Antibody Fv design against an Alteromonadaceae DUF2835 protein

The target is a DUF2835 family protein from Alteromonadaceae, possibly a single domain of it. Its site includes helical residues I13, Q14, E17 and Y20, the R45 to N51 stretch running from a helix into a loop, and nearby D10, S12 and K54. All structures here are models, and every gain, loss or tie in binding is computed rather than measured.

Target sequence: MSQTYFFSLDVSIQECEQLYTGLHHTVTATAHNGLRVQLPSANLRKFIKPNGIKGVFCMIVDSHNKIQSFQQVK

Starting Fv, numbered sequentially along each chain: VH: EVQLVESGGGLVQPGRSLRLSCTTSGFTSKAYFMSWFRQAPGKGLEWVGFIRSLDDVKTAEYAAFVKGRFTISRDDSRSIAYLQMTSLKPEDTAVYYCSRGEISRADSIYWGQGTLVTVSS VL: DILMTQTPLSLSVTPGQPASISCKSSQSLLHSDGKTFLYWYLQKPGQSPQLLIYEVSNRASGVPERFSGSGSGTDFTLKIRRVEAEDVGVYYCMQDYDLPYTFGQGTKVEIK

Predicted structure:
């Protein structure tokens, strides 16, 4: 069974440096349901803007905890 | 020293296509944004879109007026960014500028000299 | 879209006198990290835009000290303490807080 998580991110451009310098492979975020999830840095790099990353995201994982989709919804 | 040079502008008829090139040199950062801006004659500046260059990420964002008509791409091996324009309209007539901003460096923003695109019958 | 409104749209200044340009945004440009995403550009006649001020008040490299920026939230000001002949051109405020990135209409500065 797949699982869907929604979470809000508000990451400064300075904090985004860790996503593309290889210092951190994952980022821990709290989903809207309160569950803490680890997000691969590679999935976040796609959303970096000059002001960082800001928005609401939807992540769908399969029964083996593999990410099936990672999208900004707001 | 860093340099950006746009090329490929010219006179084209409405409905036709044109590809602009932005050749860059002297940059050492591998994490940056390449942007396109435009300026209609006698008018203000308008953002067209940008493409990310972040390791393996090459995704782009566009202004709404583009409506799928323009595509931004890049060739890192040749240090060139492209603006592919299709379905050109007279209102697309402008000087087009490429710009490169180094990520995490708000003061590291560089512009080319611009290339004129005229869309007219 | 974030609307950027500049006033005045045209300004004639006697050399050596101060000039002031206002820029108002339709929403706050302040990010939660404390940075404000407001920039000033100068486009001299026949040239491409050049960065003058980044993040409200920081002068870009090589920009003379007579240029200063101030403001917060939605209201911003560019000041030229003593205008010189080389300062003629069109000044634009710009935001990259949110997509699409937008510019003010421009303020043309001329020497009387």
């Amino acid at each position: 069974m797949s699982q869907t998580y929604f979470f809000s991110l508000d990451v400064s451009i300075q904090e985004c440096e860790q996503l593309y310098t290889g210092l951190h492979h994952t980022v821990t975020a709290t989903a809207h349901n309160g569950l803490r999830v680890q997000l691969p840095s590679a999935n976040l790099r796609k959303f970096i803007k000059p002001n960082g990353i800001k928005g609401v995201f939807c992540m769908i994982v399969d029964s083996h905890n593999k990410i099936q989709s990672f999208q900004q919804v707001k | 020293e860093v340099q950006l040079v746009e090329s490929g502008g010219g006179l084209v008829q409405p409905g036709r296509s044109l590809r602009l090139s932005c050749t860059t040199s002297g940059f050492t950062s591998k994490a940056y944004f390449m942007s396109w801006f435009r300026q209609a004659p006698g008018k203000g500046l308008e953002w067209v879109g940008f493409i990310r260059s972040l390791d393996d990420v090459k995704t782009a964002e566009y202004a709404a007026f583009v409506k799928g008509r323009f595509t931004i791409s890049r060739d890192d091996s040749r240090s060139i960014a492209y603006l592919q324009m299709t379905s050109l309209k007279p209102e697309d007539t402008a000087v087009y500028y490429c710009s490169r901003g180094e990520i995490s460096r708000a003061d590291s923003i560089y512009w080319g000299q611009g290339t004129l695109v005229t869309v007219s019958s | 879209d974030i609307l950027m409104t500049q006033t005045p749209l045209s300004l004639s200044v006697t050399p050596g006198q101060p000039a002031s340009i206002s820029c108002k945004s339709s929403q706050s440009l302040l990010h939660s990290d404390g940075k404000t995403f407001l920039y000033w550009y100068l486009q001299k006649p026949g040239q491409s835009p050049q960065l003058l001020i980044y993040e409200v008040s920081n002068r870009a490299s090589g920009v003379p000290e007579r240029f200063s920026g101030s403001g917060s939230g939605t209201d911003f000001t560019l000041k030229i303490r003593r205008v010189e002949a080389e300062d003629v051109g069109v000044y634009y405020c710009m935001q990259d807080y949110d997509l699409p990135y937008t510019f003010g209409q421009g303020t043309k500065v001329e020497i009387k």

The starting Fv is the current lead for the first mutant, light-chain Y97R. Y97 hydrogen-bonds to the target's K54 and, through its own backbone, to N51. The substitution is computed to be unfavorable. No reliable pose emerges, but arginine may be repelled by K54.

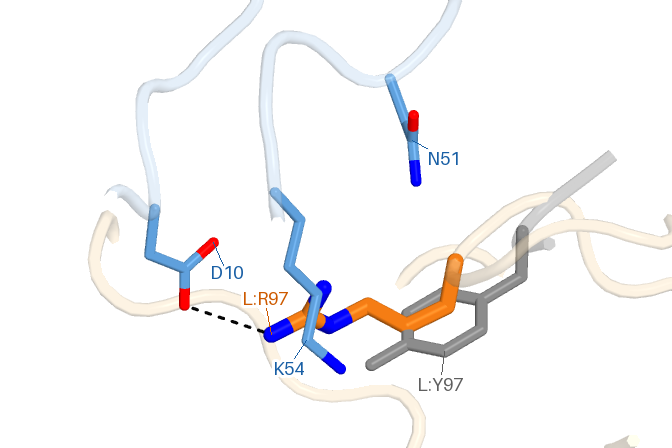
Light-chain Y97R beside target D10, N51 and K54, with the old side chain gray, the new one orange and target residues blue. Dashes in these pictures mark polar contacts in a single prediction; only those that persist from model to model count as bonds in the text.

Heavy-chain F33L comes paired with light-chain F37W. F33 lies against the target's I48, K49 and P50, and F37 against N51. This mutant is expected to be a weaker binder. Its placement is uncertain, and either the smaller leucine or the bulkier tryptophan could be responsible.

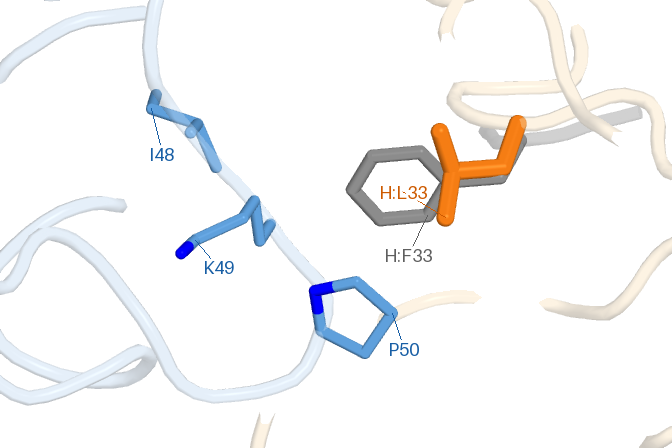
Heavy-chain F33L, laid onto the earlier pose, with target I48, K49 and P50.

Light-chain L99F replaces a CDR-L3 leucine resting on the target's K49. Predicted binding is about the same, so the lead stays. The ring also reaches P50 and N51, but losses elsewhere, including the heavy-chain D56 salt bridge to target R45, may offset that.

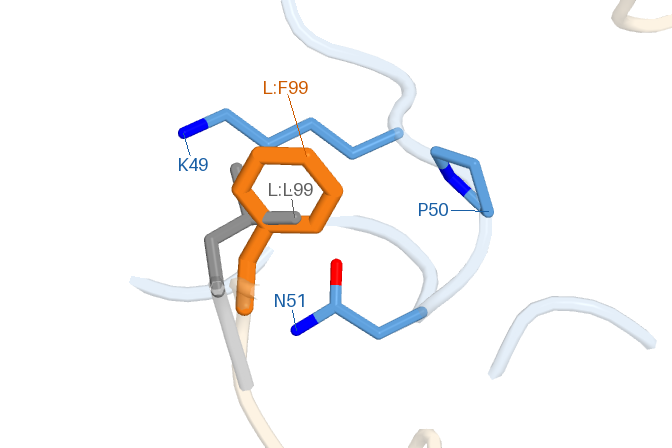
Light-chain L99F with target K49, P50 and N51, the old binder laid onto the new pose.

Heavy-chain T59 hydrogen-bonds to the backbone of target K46. T59Q is computed to be unfavorable and yields no dependable pose. Glutamine may be too long to make the same bond.

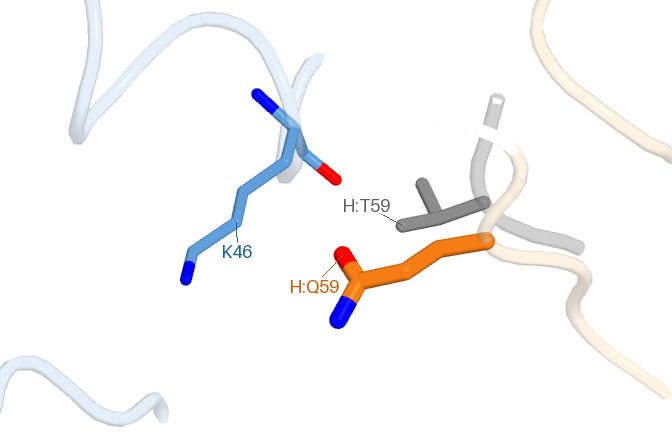
Heavy-chain T59Q near target K46.

The next mutant combines heavy-chain I103L with light-chain D98N. I103 contacts the target's I13 and Y20, while D98 only grazes K49. A weaker binder is expected. The complex cannot be modelled with confidence, and the two effects cannot be separated.

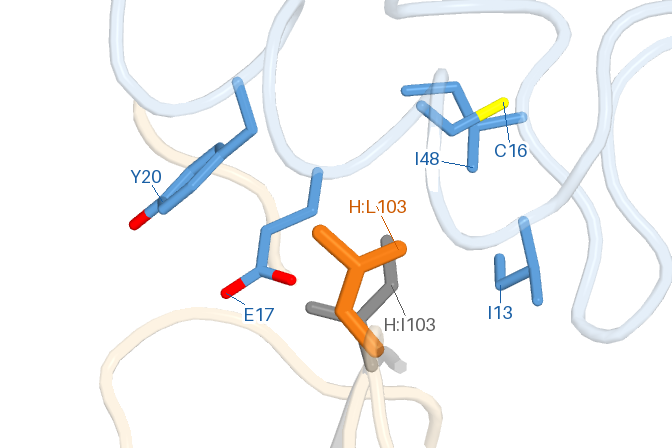
Heavy-chain I103L among target I13, E17, Y20 and I48.

Heavy-chain G101R adds a side chain at a CDR-H3 position with no consistent target contact. It is computed to be favorable and becomes the current lead. The arginine and light-chain D96 both now meet target P50, although heavy-chain S104 loses its hydrogen bond to Y20. Filling space beside the proline may explain the gain.

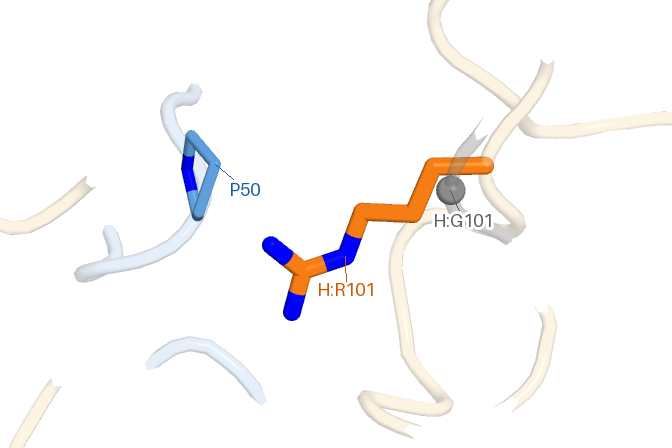
Heavy-chain G101R next to target P50.

Light-chain D33S shortens a CDR-L1 residue that sits against the target's S12. The mutant is expected to be a weaker binder than the new lead. With no trustworthy pose the cause is unclear, though serine may lack the reach.

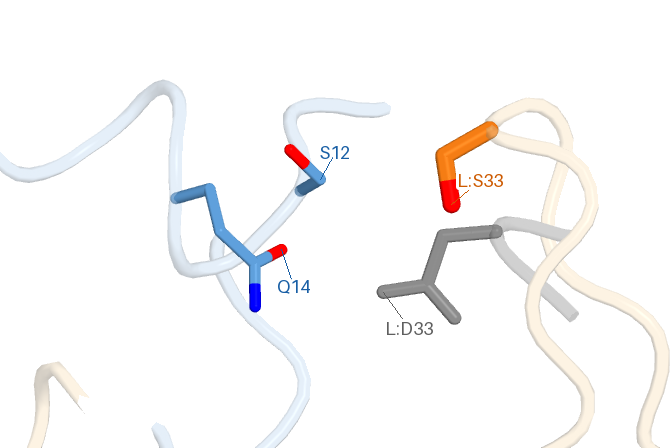
Light-chain D33S with target S12 and Q14.

Heavy-chain L54 nestles against the target's Y20 and I48. Here L54R is computed to be unfavorable. The pose is unresolved, but a positive charge probably suits neither this hydrophobic patch nor neighboring target R45.

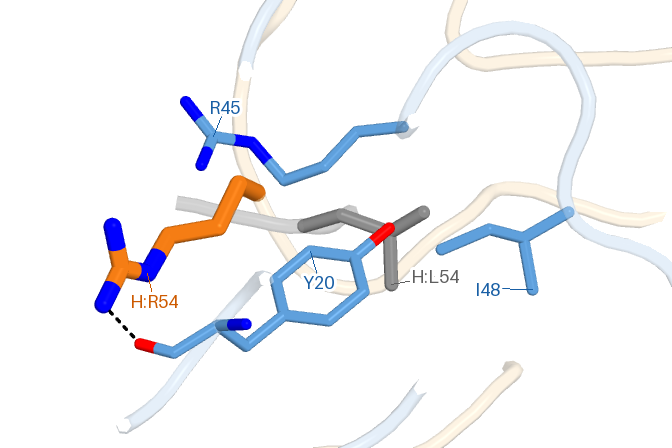
Heavy-chain L54R with target Y20, R45 and I48.

Light-chain F37W returns on its own, with F37 now touching the target's P50 and N51. The expectation is a weaker binder, again without a settled pose. Tryptophan may crowd the loop. It could also account for the earlier paired result, leaving the effect of heavy-chain F33L unknown.

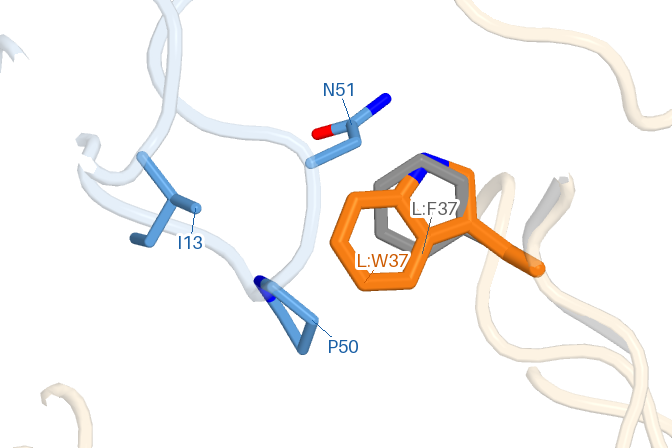
Light-chain F37W, laid onto the earlier pose, with target I13, P50 and N51.

Light-chain S32 hydrogen-bonds to the target's D10. S32L is computed to be strongly unfavorable. No credible pose results, but leucine has no hydroxyl for that bond and would likely put a greasy group beside a carboxylate.

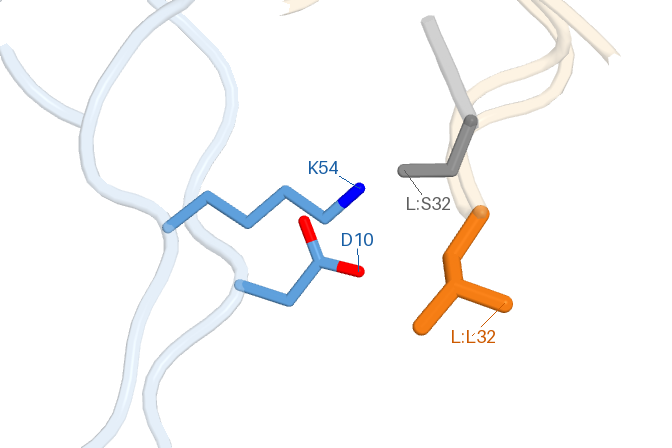
Light-chain S32L near target D10 and K54.

Heavy-chain S104P alters a CDR-H3 serine that now only brushes the target's I13 and Y20. This mutant is expected to be a much stronger binder and takes over as the current lead. Proline settles against I13, and light-chain K35 and Y97 hydrogen-bond to target Q14 and K54 respectively, while light-chain contacts from H31 to N51 and from D96 to P50 drop away. The ring plausibly stiffens the loop as well as adding nonpolar contact.

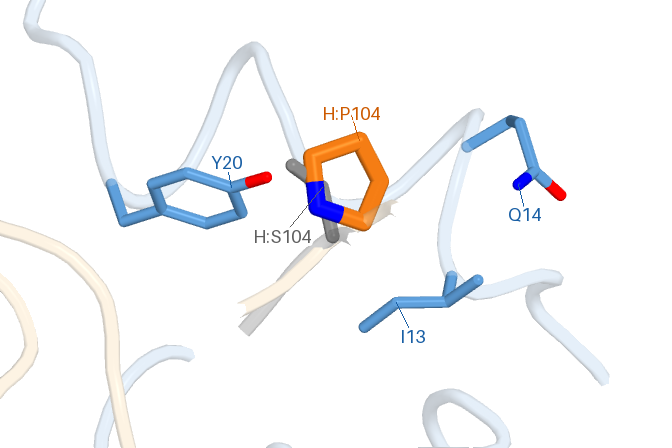
Heavy-chain S104P with target I13, Q14 and Y20.

Heavy-chain F33Y adds a hydroxyl to the ring covering the target's I48, K49 and P50. It is computed to be highly unfavorable. The Fv adopts a different pose, with the tyrosine against target E17, suggesting that the original niche has no room or partner for a hydroxyl.

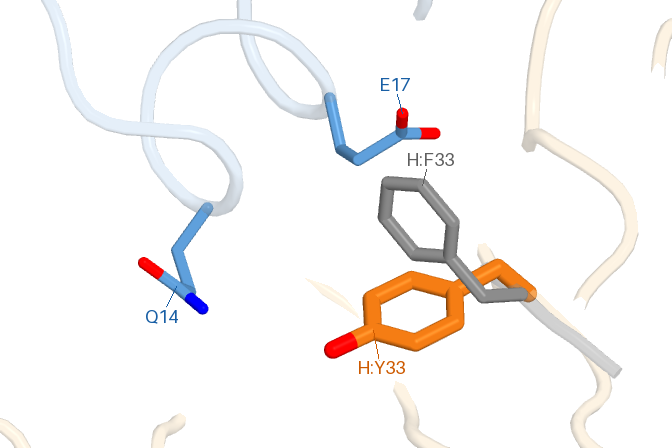
Heavy-chain F33Y with target Q14 and E17, the old binder laid onto the new pose.

Light-chain D96 has only marginal contact with the target's P50 and N51. D96S is expected to give a far weaker binder. Serine still skims N51, and the target contacts do not explain so large a drop. The aspartate may support the antibody's own loops.

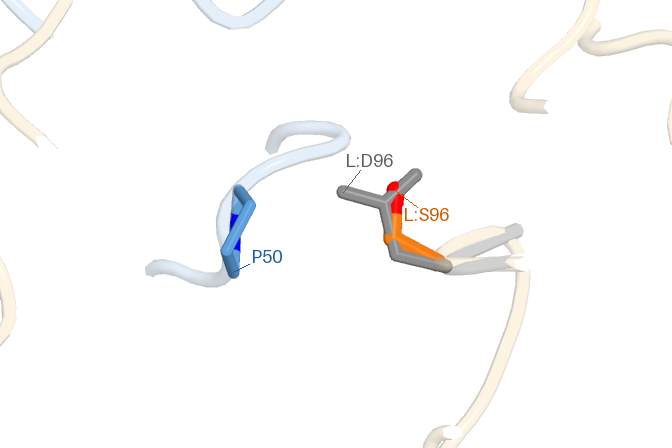
Light-chain D96S near target P50.

Heavy-chain D55E lengthens an acid that forms a salt bridge with the target's R45. The substitution is computed to be roughly neutral and is not kept. Glutamate gives up the bridge but lies against R45 and Y20 and hydrogen-bonds to the G22 backbone, apparently an even trade.

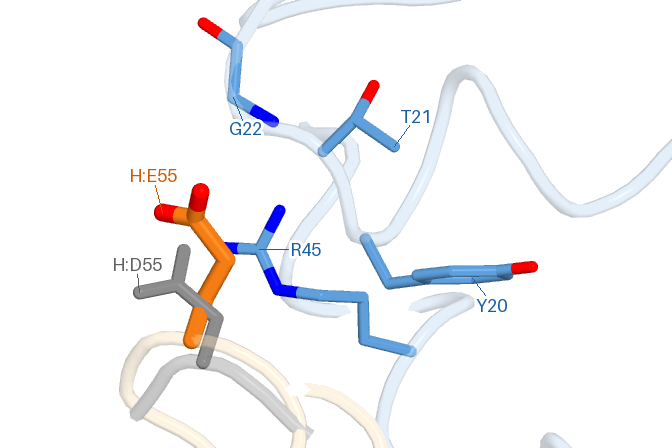
Heavy-chain D55E with target Y20, G22 and R45.

Heavy-chain D55T removes the charge facing target R45 altogether. Again, predicted binding hardly changes, and D55 stays. Threonine hydrogen-bonds to the target's Y20 backbone, and light-chain D98 gains a salt bridge to K49. The D55 bridge thus seems replaceable by other polar contacts.

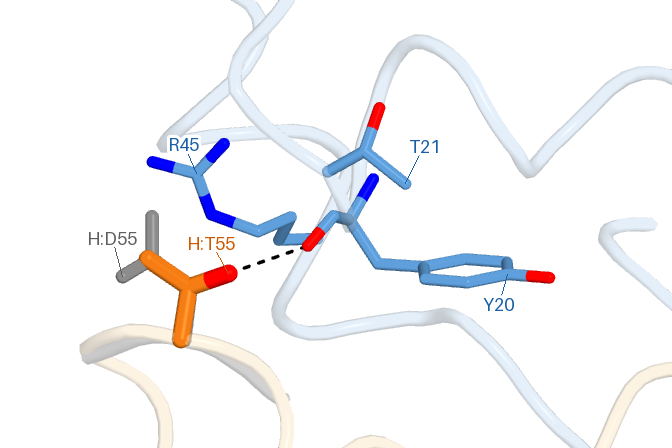
Heavy-chain D55T with target Y20, T21 and R45.

Neighboring heavy-chain D56 also forms a salt bridge with target R45. For D56E, a weaker binder is expected. Glutamate scarcely reaches the arginine, so the right charge probably needs the right length here.

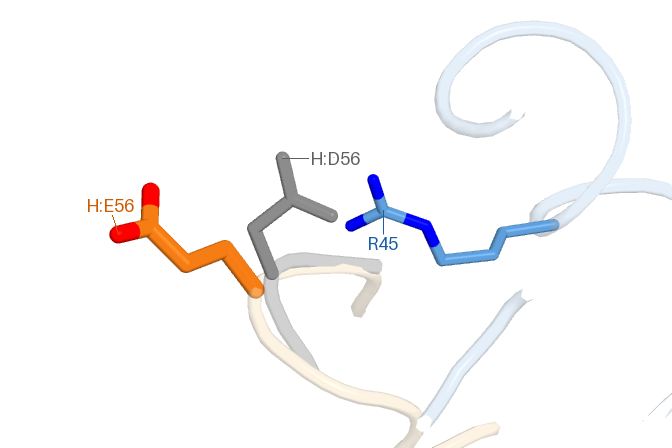
Heavy-chain D56E beside target R45.

Heavy-chain I103L is next paired with light-chain L99D. I103 rests on the target's I13 and Y20, and L99 on K49. The pair is computed to be favorable and becomes the current lead. L103 keeps the same partners and D99 forms a salt bridge with K49. Heavy-chain F33, F50 and L54 gain packing, while heavy-chain R52 and R101 lose some. The bridge is a plausible cause, but neither substitution is tested alone. Leucine can evidently be accommodated at 103, which casts some suspicion on light-chain D98N in the earlier pair.

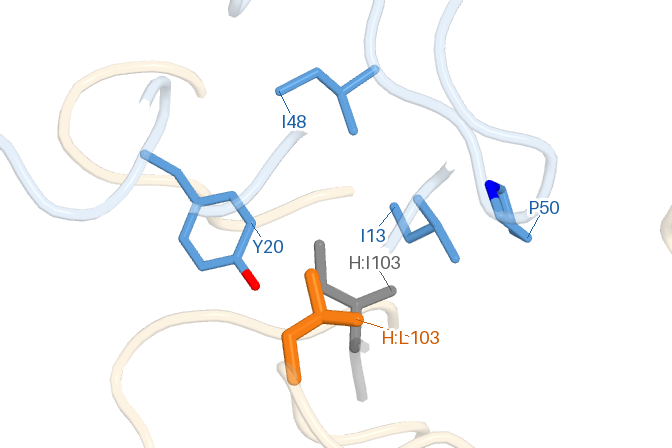
Heavy-chain I103L with target I13, Y20, I48 and P50.

Heavy-chain F50I is combined with heavy-chain R101H. F50 lies on the target's K49 and P50, while R101 now only skims I13, Q14 and P50. This mutant is expected to be a much weaker binder. I50 retains only P50, H101 makes no lasting target contact, and heavy-chain E61 loses its salt bridge to K49. Poorer coverage of K49 may matter, though either substitution could be responsible.

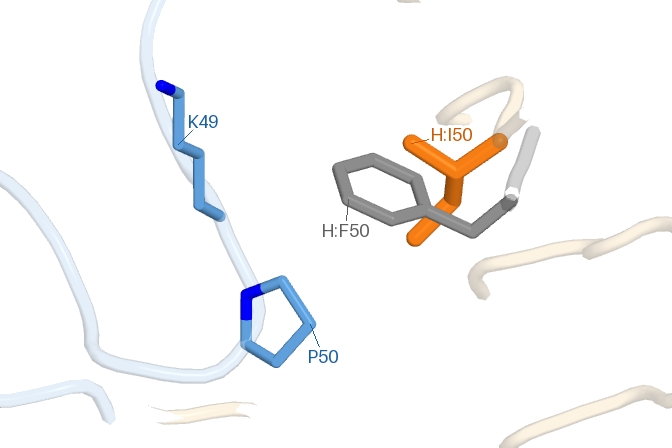
Heavy-chain F50I with target K49 and P50.

The best design carries heavy-chain G101R, I103L and S104P with light-chain L99D. It is expected to be a much stronger binder than the starting Fv, and its interface is modelled with confidence.

Final sequence: VH: EVQLVESGGGLVQPGRSLRLSCTTSGFTSKAYFMSWFRQAPGKGLEWVGFIRSLDDVKTAEYAAFVKGRFTISRDDSRSIAYLQMTSLKPEDTAVYYCSRRELPRADSIYWGQGTLVTVSS VL: DILMTQTPLSLSVTPGQPASISCKSSQSLLHSDGKTFLYWYLQKPGQSPQLLIYEVSNRASGVPERFSGSGSGTDFTLKIRRVEAEDVGVYYCMQDYDDPYTFGQGTKVEIK

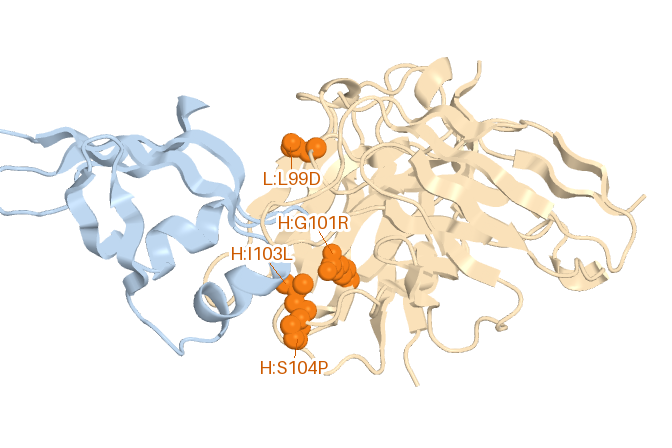
The final complex, with the target pale blue, the binder pale orange and side chains that differ from the start as orange spheres.

The predictions favor nonpolar cover over the target's I13, Y20, I48 and P50. That means phenylalanine at heavy-chain 33 and probably 50, leucine at 54, and isoleucine or leucine at 103. Proline at heavy-chain 104, which lies against target E17 in the final model, gives the largest predicted gain. Arginine is preferred to glycine at 101, despite little final contact.

Around that core, the models favor acids facing the target's basic residues: heavy-chain D56 at R45, and heavy-chain E61 with light-chain D99 at K49. Heavy-chain 55 also accepts glutamate or threonine. Short polar residues are preferred at heavy-chain T59 and light-chain S32, D33 and D96, even where direct contact is slight. The predictions argue against arginine at heavy-chain 54 or light-chain 97, larger rings at heavy-chain 33 or light-chain 37, a longer acid at heavy-chain 56, and leucine at light-chain 32 near the target's D10.